Designing a nanobody against a Rhizobium DUF982 protein

The target is a DUF982 domain-containing protein from an unclassified Rhizobium, possibly one domain of it. Its site is mostly helical and mixes charged and hydrophobic side chains.

Target sequence: MNANFNRPVYLKERDSLVREIISLADAIDFLEDWPERERDITHEATLKTCYMAHDGHKPLEVARDAIRAFGNKKGILMKQPAIQPWMIKTPAGGGRVSA

Starting nanobody: QVQLQESGGGLVMTGGSLRLSCAVSGRTSGIRAVAWFRQAPGKEREFVSGMYLRIGLTYSADSVKDRFTISRDKTKNTVYLQMNSLKPEDTAVYYCAAGASVGGFTISNPDYYSYWGQGTQVTVSS

Predicted structure:
Amino acid sequence: MNANFNRPVYLKERDSLVREIISLADAIDFLEDWPERERDITHEATLKTCYMAHDGHKPLEVARDAIRAFGNKKGILMKQPAIQPWMIKTPAGGGRVSA
Amino acid sequence: QVQLQESGGGLVMTGGSLRLSCAVSGRTSGIRAVAWFRQAPGKEREFVSGMYLRIGLTYSADSVKDRFTISRDKTKNTVYLQMNSLKPEDTAVYYCAAGASVGGFTISNPDYYSYWGQGTQVTVSS
Repeated sequence: MNANFNRPVYLKERDSLVREIISLADAIDFLEDWPERERDITHEATLKTCYMAHDGHKPLEVARDAIRAFGNKKGILMKQPAIQPWMIKTPAGGGRVSA
Repeated sequence: QVQLQESGGGLVMTGGSLRLSCAVSGRTSGIRAVAWFRQAPGKEREFVSGMYLRIGLTYSADSVKDRFTISRDKTKNTVYLQMNSLKPEDTAVYYCAAGASVGGFTISNPDYYSYWGQGTQVTVSS
């Protein structure tokens, strides 16, 4: 099932990179890549919510809200950049852009 | 390369119990889920129960959810299926499967899984 969010979530990574979370698959990949030593109850709850949505047990929008809230709590949530004519494109998901 | 080895199958009377084991070896760092499937003669392979390994979230098919329990021993890299209150309709070859990526498939879809064991026979007699 292709499960794209209505609005991307932008999360900061190291080296001034911004990870664009377009879909449940992107969210799950991000959360699975999260370092094991930094795993906590917030990370576990967010990943659980995303898996439940992926498997059809929660609405897609609930998963988007969860990964956005995760980013906010971890201090890595970025505002969506202002849309410029050169920024309009159809990425293949999961892309990264400079902050 | 991931290898899966099932064990614990056999012949059991209706109402009995069995515990299946799935030993997971090889390059397991990318495995996100392990599941049990079963296939009876002349039928399609069907999902029985599965687990997302990092967080321990489990799902079971409605037909078994009150009788079968999936569990994991992280120290032995082994996933179990405890089967209680067995019925003749549970007779099948049981396969362990492991998935390395989420993709667009659900945990209950066989296409989620890249690695499969050889299977173990469970036979439930009247």

Numbering is sequential along each chain, with no antibody scheme. The site includes the target's helical residues from Ala25 to Glu32 and from Glu44 to Asp55, plus Arg39 and His57 in loops. Every structure and binding outcome here is predicted, not measured. Each variant alters the baseline, the best nanobody so far.

What happens with Ile55Val/Thr106Lys? In CDR2, Ile55 lies against the target's Glu44, Leu47, Lys48 and Tyr51; in CDR3, Thr106 touches target Asp55. Predicted affinity rises, and this becomes the baseline. Val55 gives up Tyr51, while Lys106 stays against Asp55, where its positive charge may help. The binder's Leu57 gains target Met52, and its Arg54 loses backbone hydrogen bonds. Neither substitution can be credited alone.

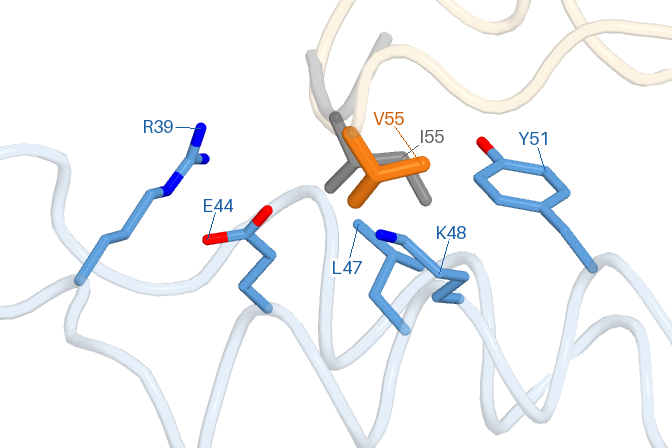
Ile55Val near target Glu44, Leu47, Lys48 and Tyr51, with the old side chain gray, the new one orange and target residues blue. The close-ups each come from a single predicted structure, whose polar contacts are dashed; only those that persist from model to model count as bonds in the text.

How does Arg32Pro/Phe105Leu fare? Arg32 in CDR1 forms a salt bridge with target Asp29, and Phe105 in CDR3 hydrogen-bonds through its backbone to target His54. Predicted affinity falls sharply. Leu105 keeps that bond, but Pro32 only grazes the target, and the binder's Ile107 loses target Asp55. The missing salt bridge and proline's rigidity are plausible causes.

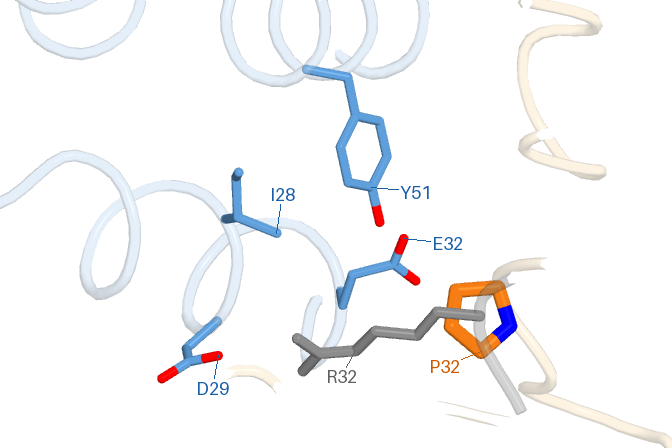
Arg32Pro beside target Asp29 and Glu32.

Tyr59 in CDR2 rests against target Asp55 and His57, and Lys106 against Asp55. What comes of Tyr59Gln/Lys106His? A steep fall in predicted affinity follows. Both new residues add hydrogen bonds, so the contacts do not explain it; the lost tyrosine ring or positive charge may matter.

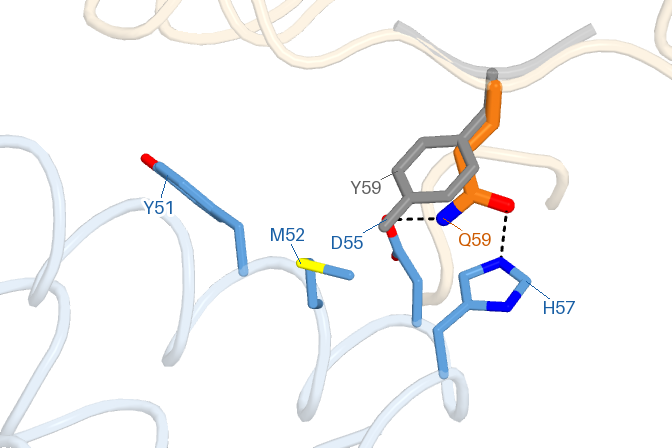
Tyr59Gln beside target Asp55 and His57.

And Tyr52Ser/Tyr59Lys? Both CDR2 tyrosines touch target Asp55, with Tyr52 hydrogen-bonding to it and also meeting target Tyr51. Predicted affinity falls a long way. No reliable complex emerges, perhaps because two rings supplying much of the contact surface are gone.

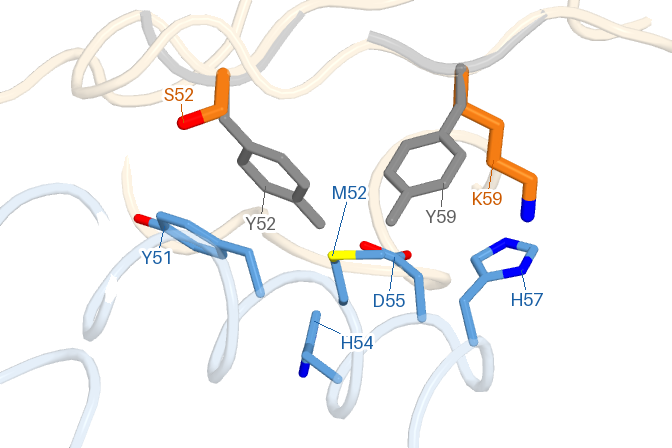
Tyr52Ser/Tyr59Lys laid onto the baseline pose, near target Tyr51, Asp55 and His57.

Arg54 in CDR2 forms a salt bridge with target Glu32 but sits near the like-charged target Arg39. What does Arg54Tyr/Tyr59Lys do, also replacing the ring against target Asp55 and His57? Predicted affinity falls heavily. The nanobody cannot be placed with confidence, leaving each substitution's share unknown.

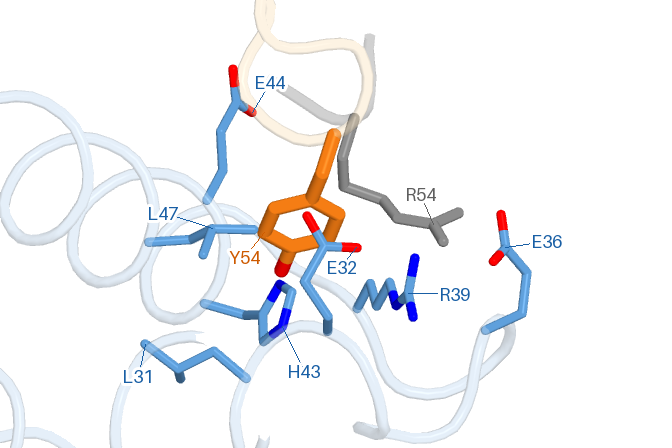
Arg54Tyr laid onto the baseline pose, near target Glu32, Glu36 and Arg39.

What about Tyr59Phe/Ser101Ile? Tyr59 meets target Asp55 and His57, whereas Ser101 in CDR3 has no consistent partner. There is a large fall in predicted affinity, with no dependable placement. The missing tyrosine hydroxyl or the added bulk in CDR3 could be responsible.

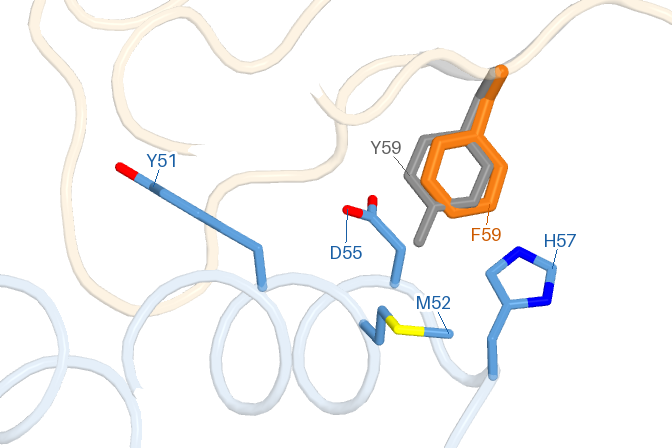
Tyr59Phe laid onto the baseline pose, near target Asp55 and His57.

Lys106 and Ile107 in CDR3 both touch target Asp55, Ile107 adding a backbone hydrogen bond. Where does Lys106Trp/Ile107Asn lead? Predicted affinity falls steeply. Trp106 still meets Asp55, but Asn107 disengages and the binder's Phe105 loses its bond to target His54, suggesting a disturbed loop.

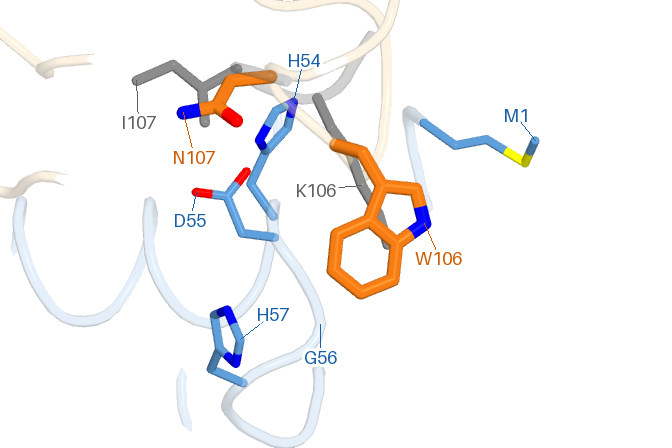
Lys106Trp/Ile107Asn beside target His54, Asp55 and His57.

What of Phe105Ile/Ile107Leu, at residues whose backbones hydrogen-bond to target His54 and Asp55 respectively? Predicted affinity is about level, and the baseline stays. Both bonds survive, which suggests that other hydrophobic side chains can support this backbone arrangement.

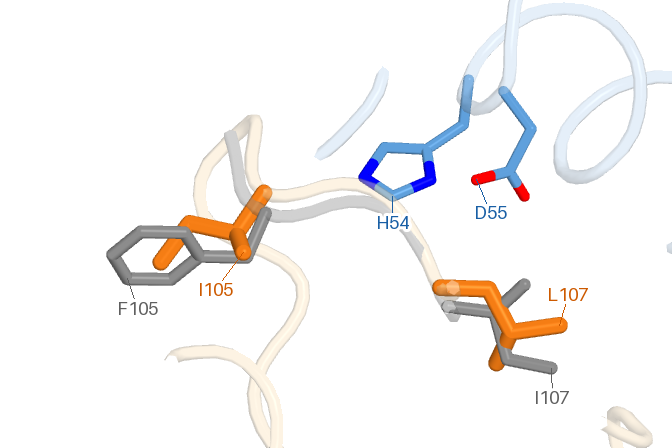
Phe105Ile/Ile107Leu beside target His54 and Asp55.

Leu57 in CDR2 leans on target Tyr51 and Met52, while Gly104 in CDR3 brushes the target's N-terminus and His54. How does Leu57Ala/Gly104Ala turn out? Predicted affinity falls far, and the binding geometry becomes uncertain. Ala57 may be too short, or CDR3 may need glycine's flexibility.

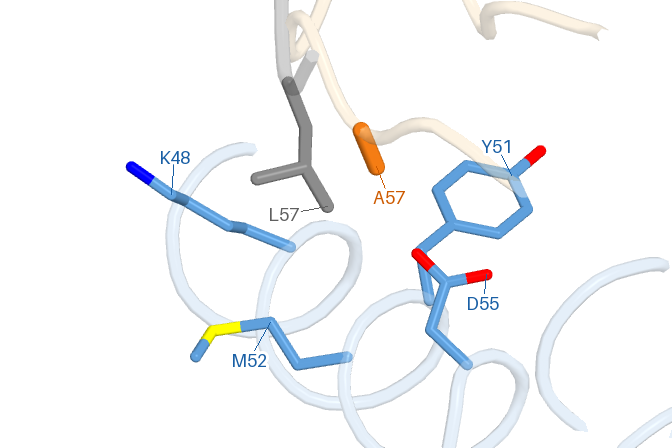
Leu57Ala near target Lys48, Tyr51 and Met52.

What does Leu57Ser alone do at that contact with target Tyr51 and Met52? Predicted affinity falls sharply. Ser57 reaches neither and only skims target Lys48, while the binder's Arg54 trades its salt bridge for backbone hydrogen bonds. This patch probably needs a sizeable nonpolar side chain.

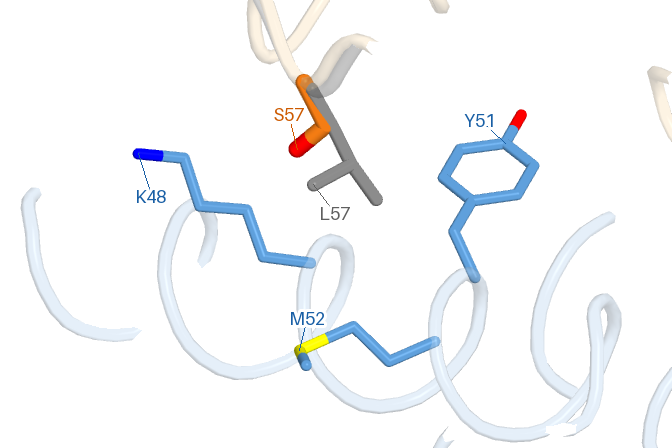
Leu57Ser near target Lys48, Tyr51 and Met52.

And Leu57Asn/Phe105Trp, changing the same leucine along with the residue bonded to target His54? The fall in predicted affinity is large. Trp105 retains the backbone bond, but Asn57 meets target Lys48 instead of Tyr51 and Met52. Asparagine is close to leucine in size, so polarity may be the problem, though tryptophan could contribute.

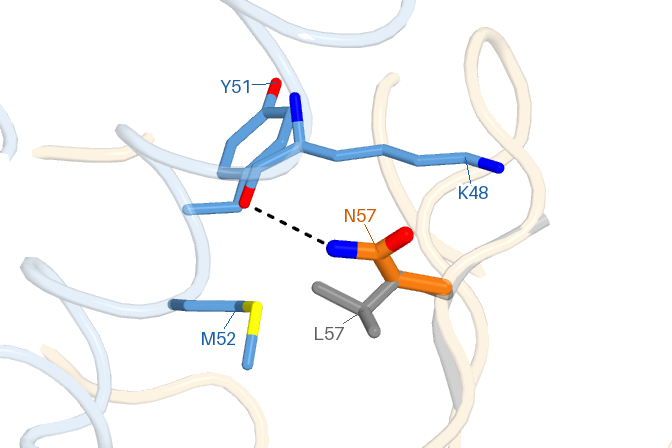
Leu57Asn near target Lys48, Tyr51 and Met52.

Binder Tyr52 engages target Tyr51 and Asp55, and Gly104 lightly touches target His54. What follows from Tyr52Val/Gly104Thr? Predicted affinity falls greatly, without a trustworthy complex. Valine cannot supply tyrosine's hydrogen bond, and branched threonine might strain CDR3.

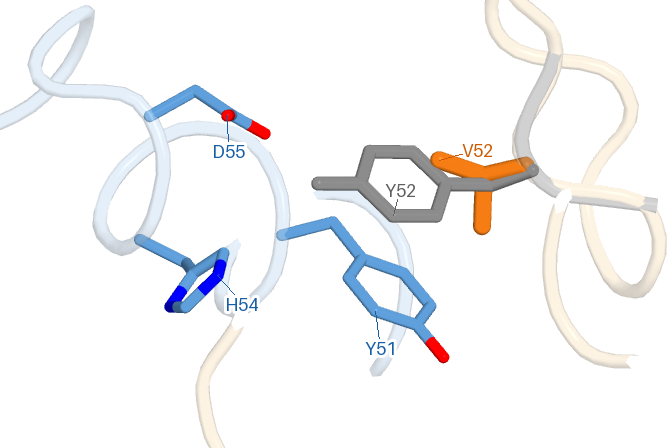
Tyr52Val laid onto the baseline pose, near target Tyr51, His54 and Asp55.

What does Arg32Tyr bring, given that Arg32 pairs with target Asp29 and touches target Glu32? Predicted affinity rises, giving a new baseline. Tyr32 hydrogen-bonds to Asp29 and lies against target Ile28 and Glu32. In CDR3, Ser101 gains a hydrogen bond to Asp29, and Val102 meets target Ala25 and His54. A ring tipped with a hydroxyl seems to suit this partly nonpolar, partly acidic patch.

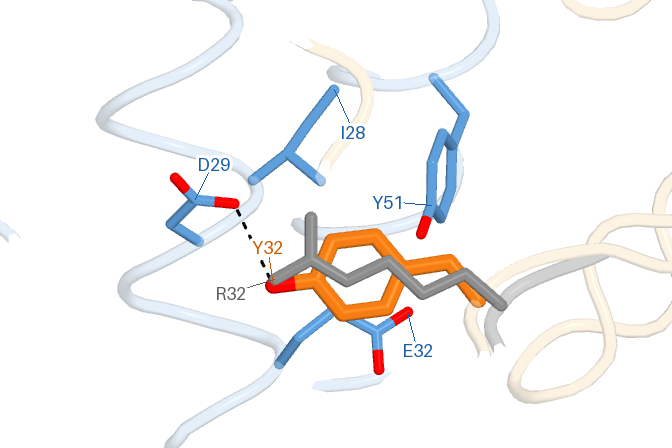
Arg32Tyr beside target Ile28, Asp29 and Glu32.

How about Tyr52Trp/Phe105Asn, where Tyr52 meets target Tyr51 and Asp55 and Phe105 bonds to target His54? Predicted affinity falls steeply. Both replacements keep those interactions, although the binder's Lys106 leaves Asp55. The contacts explain little; the larger ring or a polar residue at 105 may fit poorly.

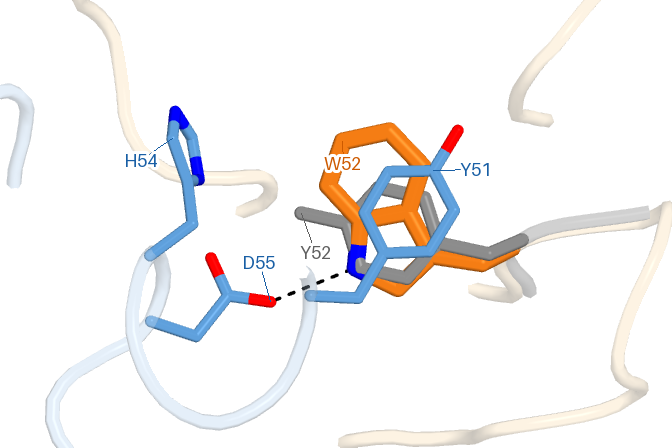
Tyr52Trp beside target Tyr51, His54 and Asp55.

Together, the binder's Tyr52 and Leu57 cover target Tyr51, Met52 and Asp55. What happens with Tyr52Asn/Leu57Ile? Predicted affinity falls heavily, and the nanobody shifts. Ile57 meets target Lys48 and Met52, but Asn52 hardly reaches Tyr51, and the binder's Tyr32 loses target Ile28 and Asp29. Tyr52 may help fix the overall orientation.

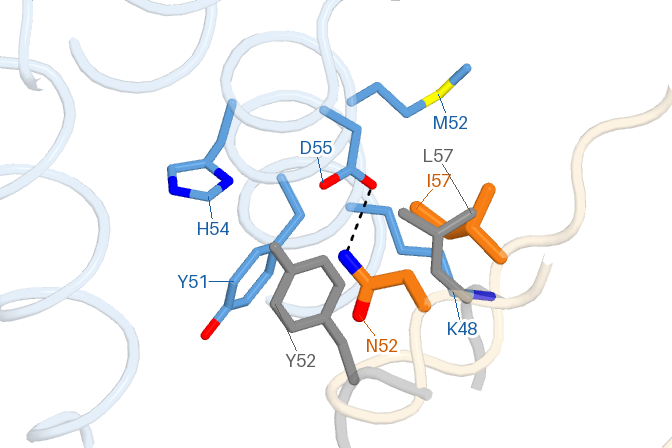
Tyr52Asn/Leu57Ile near target Lys48, Tyr51, Met52 and Asp55.

What is the effect of Tyr32Phe/Tyr59Leu, with Tyr32 bonded to target Asp29 and Tyr59 against target Asp55 and His57? Predicted affinity falls a long way, and no convincing placement remains. Both hydroxyls and one ring are gone, and any of these losses could matter.

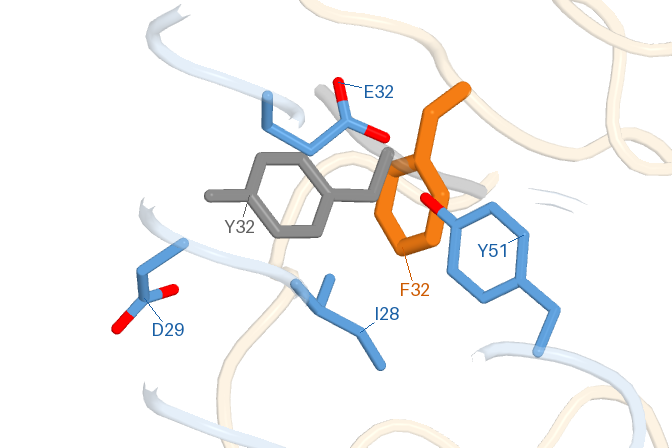
Tyr32Phe near target Ile28, Asp29 and Glu32.

The binder's Arg54 now forms salt bridges with target Glu32 and Glu36, still close to target Arg39, while Ala100 in CDR3 makes no lasting contact. How does Arg54Ala/Ala100Lys fare? Predicted affinity rises, and both substitutions are kept. Ala54 only grazes the target and Lys100 finds no steady partner, but the binder's Val55 and Leu57 pick up target Glu44 and Lys48 respectively. Relief of repulsion from Arg39 is plausible, though neither substitution is tested alone.

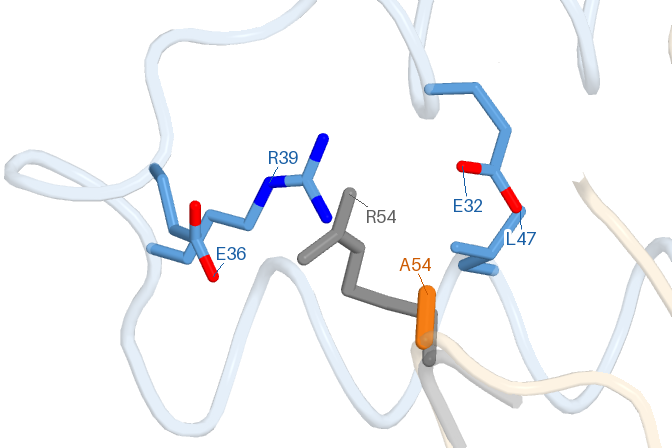
Arg54Ala near target Glu32, Glu36, Arg39 and Leu47.

The best design carries Arg32Tyr/Arg54Ala/Ile55Val/Ala100Lys/Thr106Lys, with a confidently modelled interface and predicted affinity far above the start.

Final sequence: QVQLQESGGGLVMTGGSLRLSCAVSGRTSGIYAVAWFRQAPGKEREFVSGMYLAVGLTYSADSVKDRFTISRDKTKNTVYLQMNSLKPEDTAVYYCAAGKSVGGFKISNPDYYSYWGQGTQVTVSS

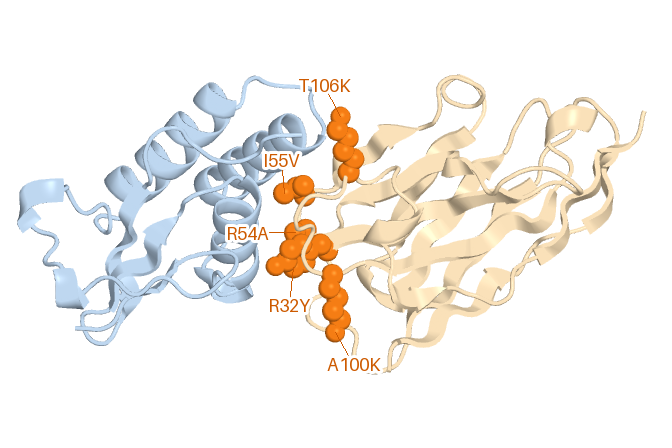
The final complex, with the target pale blue, the binder pale orange and side chains that differ from the start as orange spheres.

So what does this target want? The predictions favor tyrosine at binder position 32, against target Ile28 and Asp29, and at 52 and 59, around target Asp55. They favor nonpolar Val55 and Leu57 along the target helix bearing Lys48, Tyr51 and Met52. In CDR3, Ser101 bonds to target Asp29 and Val102 adds nonpolar contact, while the backbones at 105 and 107 hold target His54 and Asp55, tolerating at least one other hydrophobic pair. The binder's Val55 with Lys106, and Ala54 with Lys100, are supported only as pairs.

The predictions argue most directly against a small polar residue at binder position 57. They also discourage proline at 32, asparagine at 105 or 107, and replacing Tyr52, Tyr59 or Gly104, although that evidence comes entirely from paired substitutions.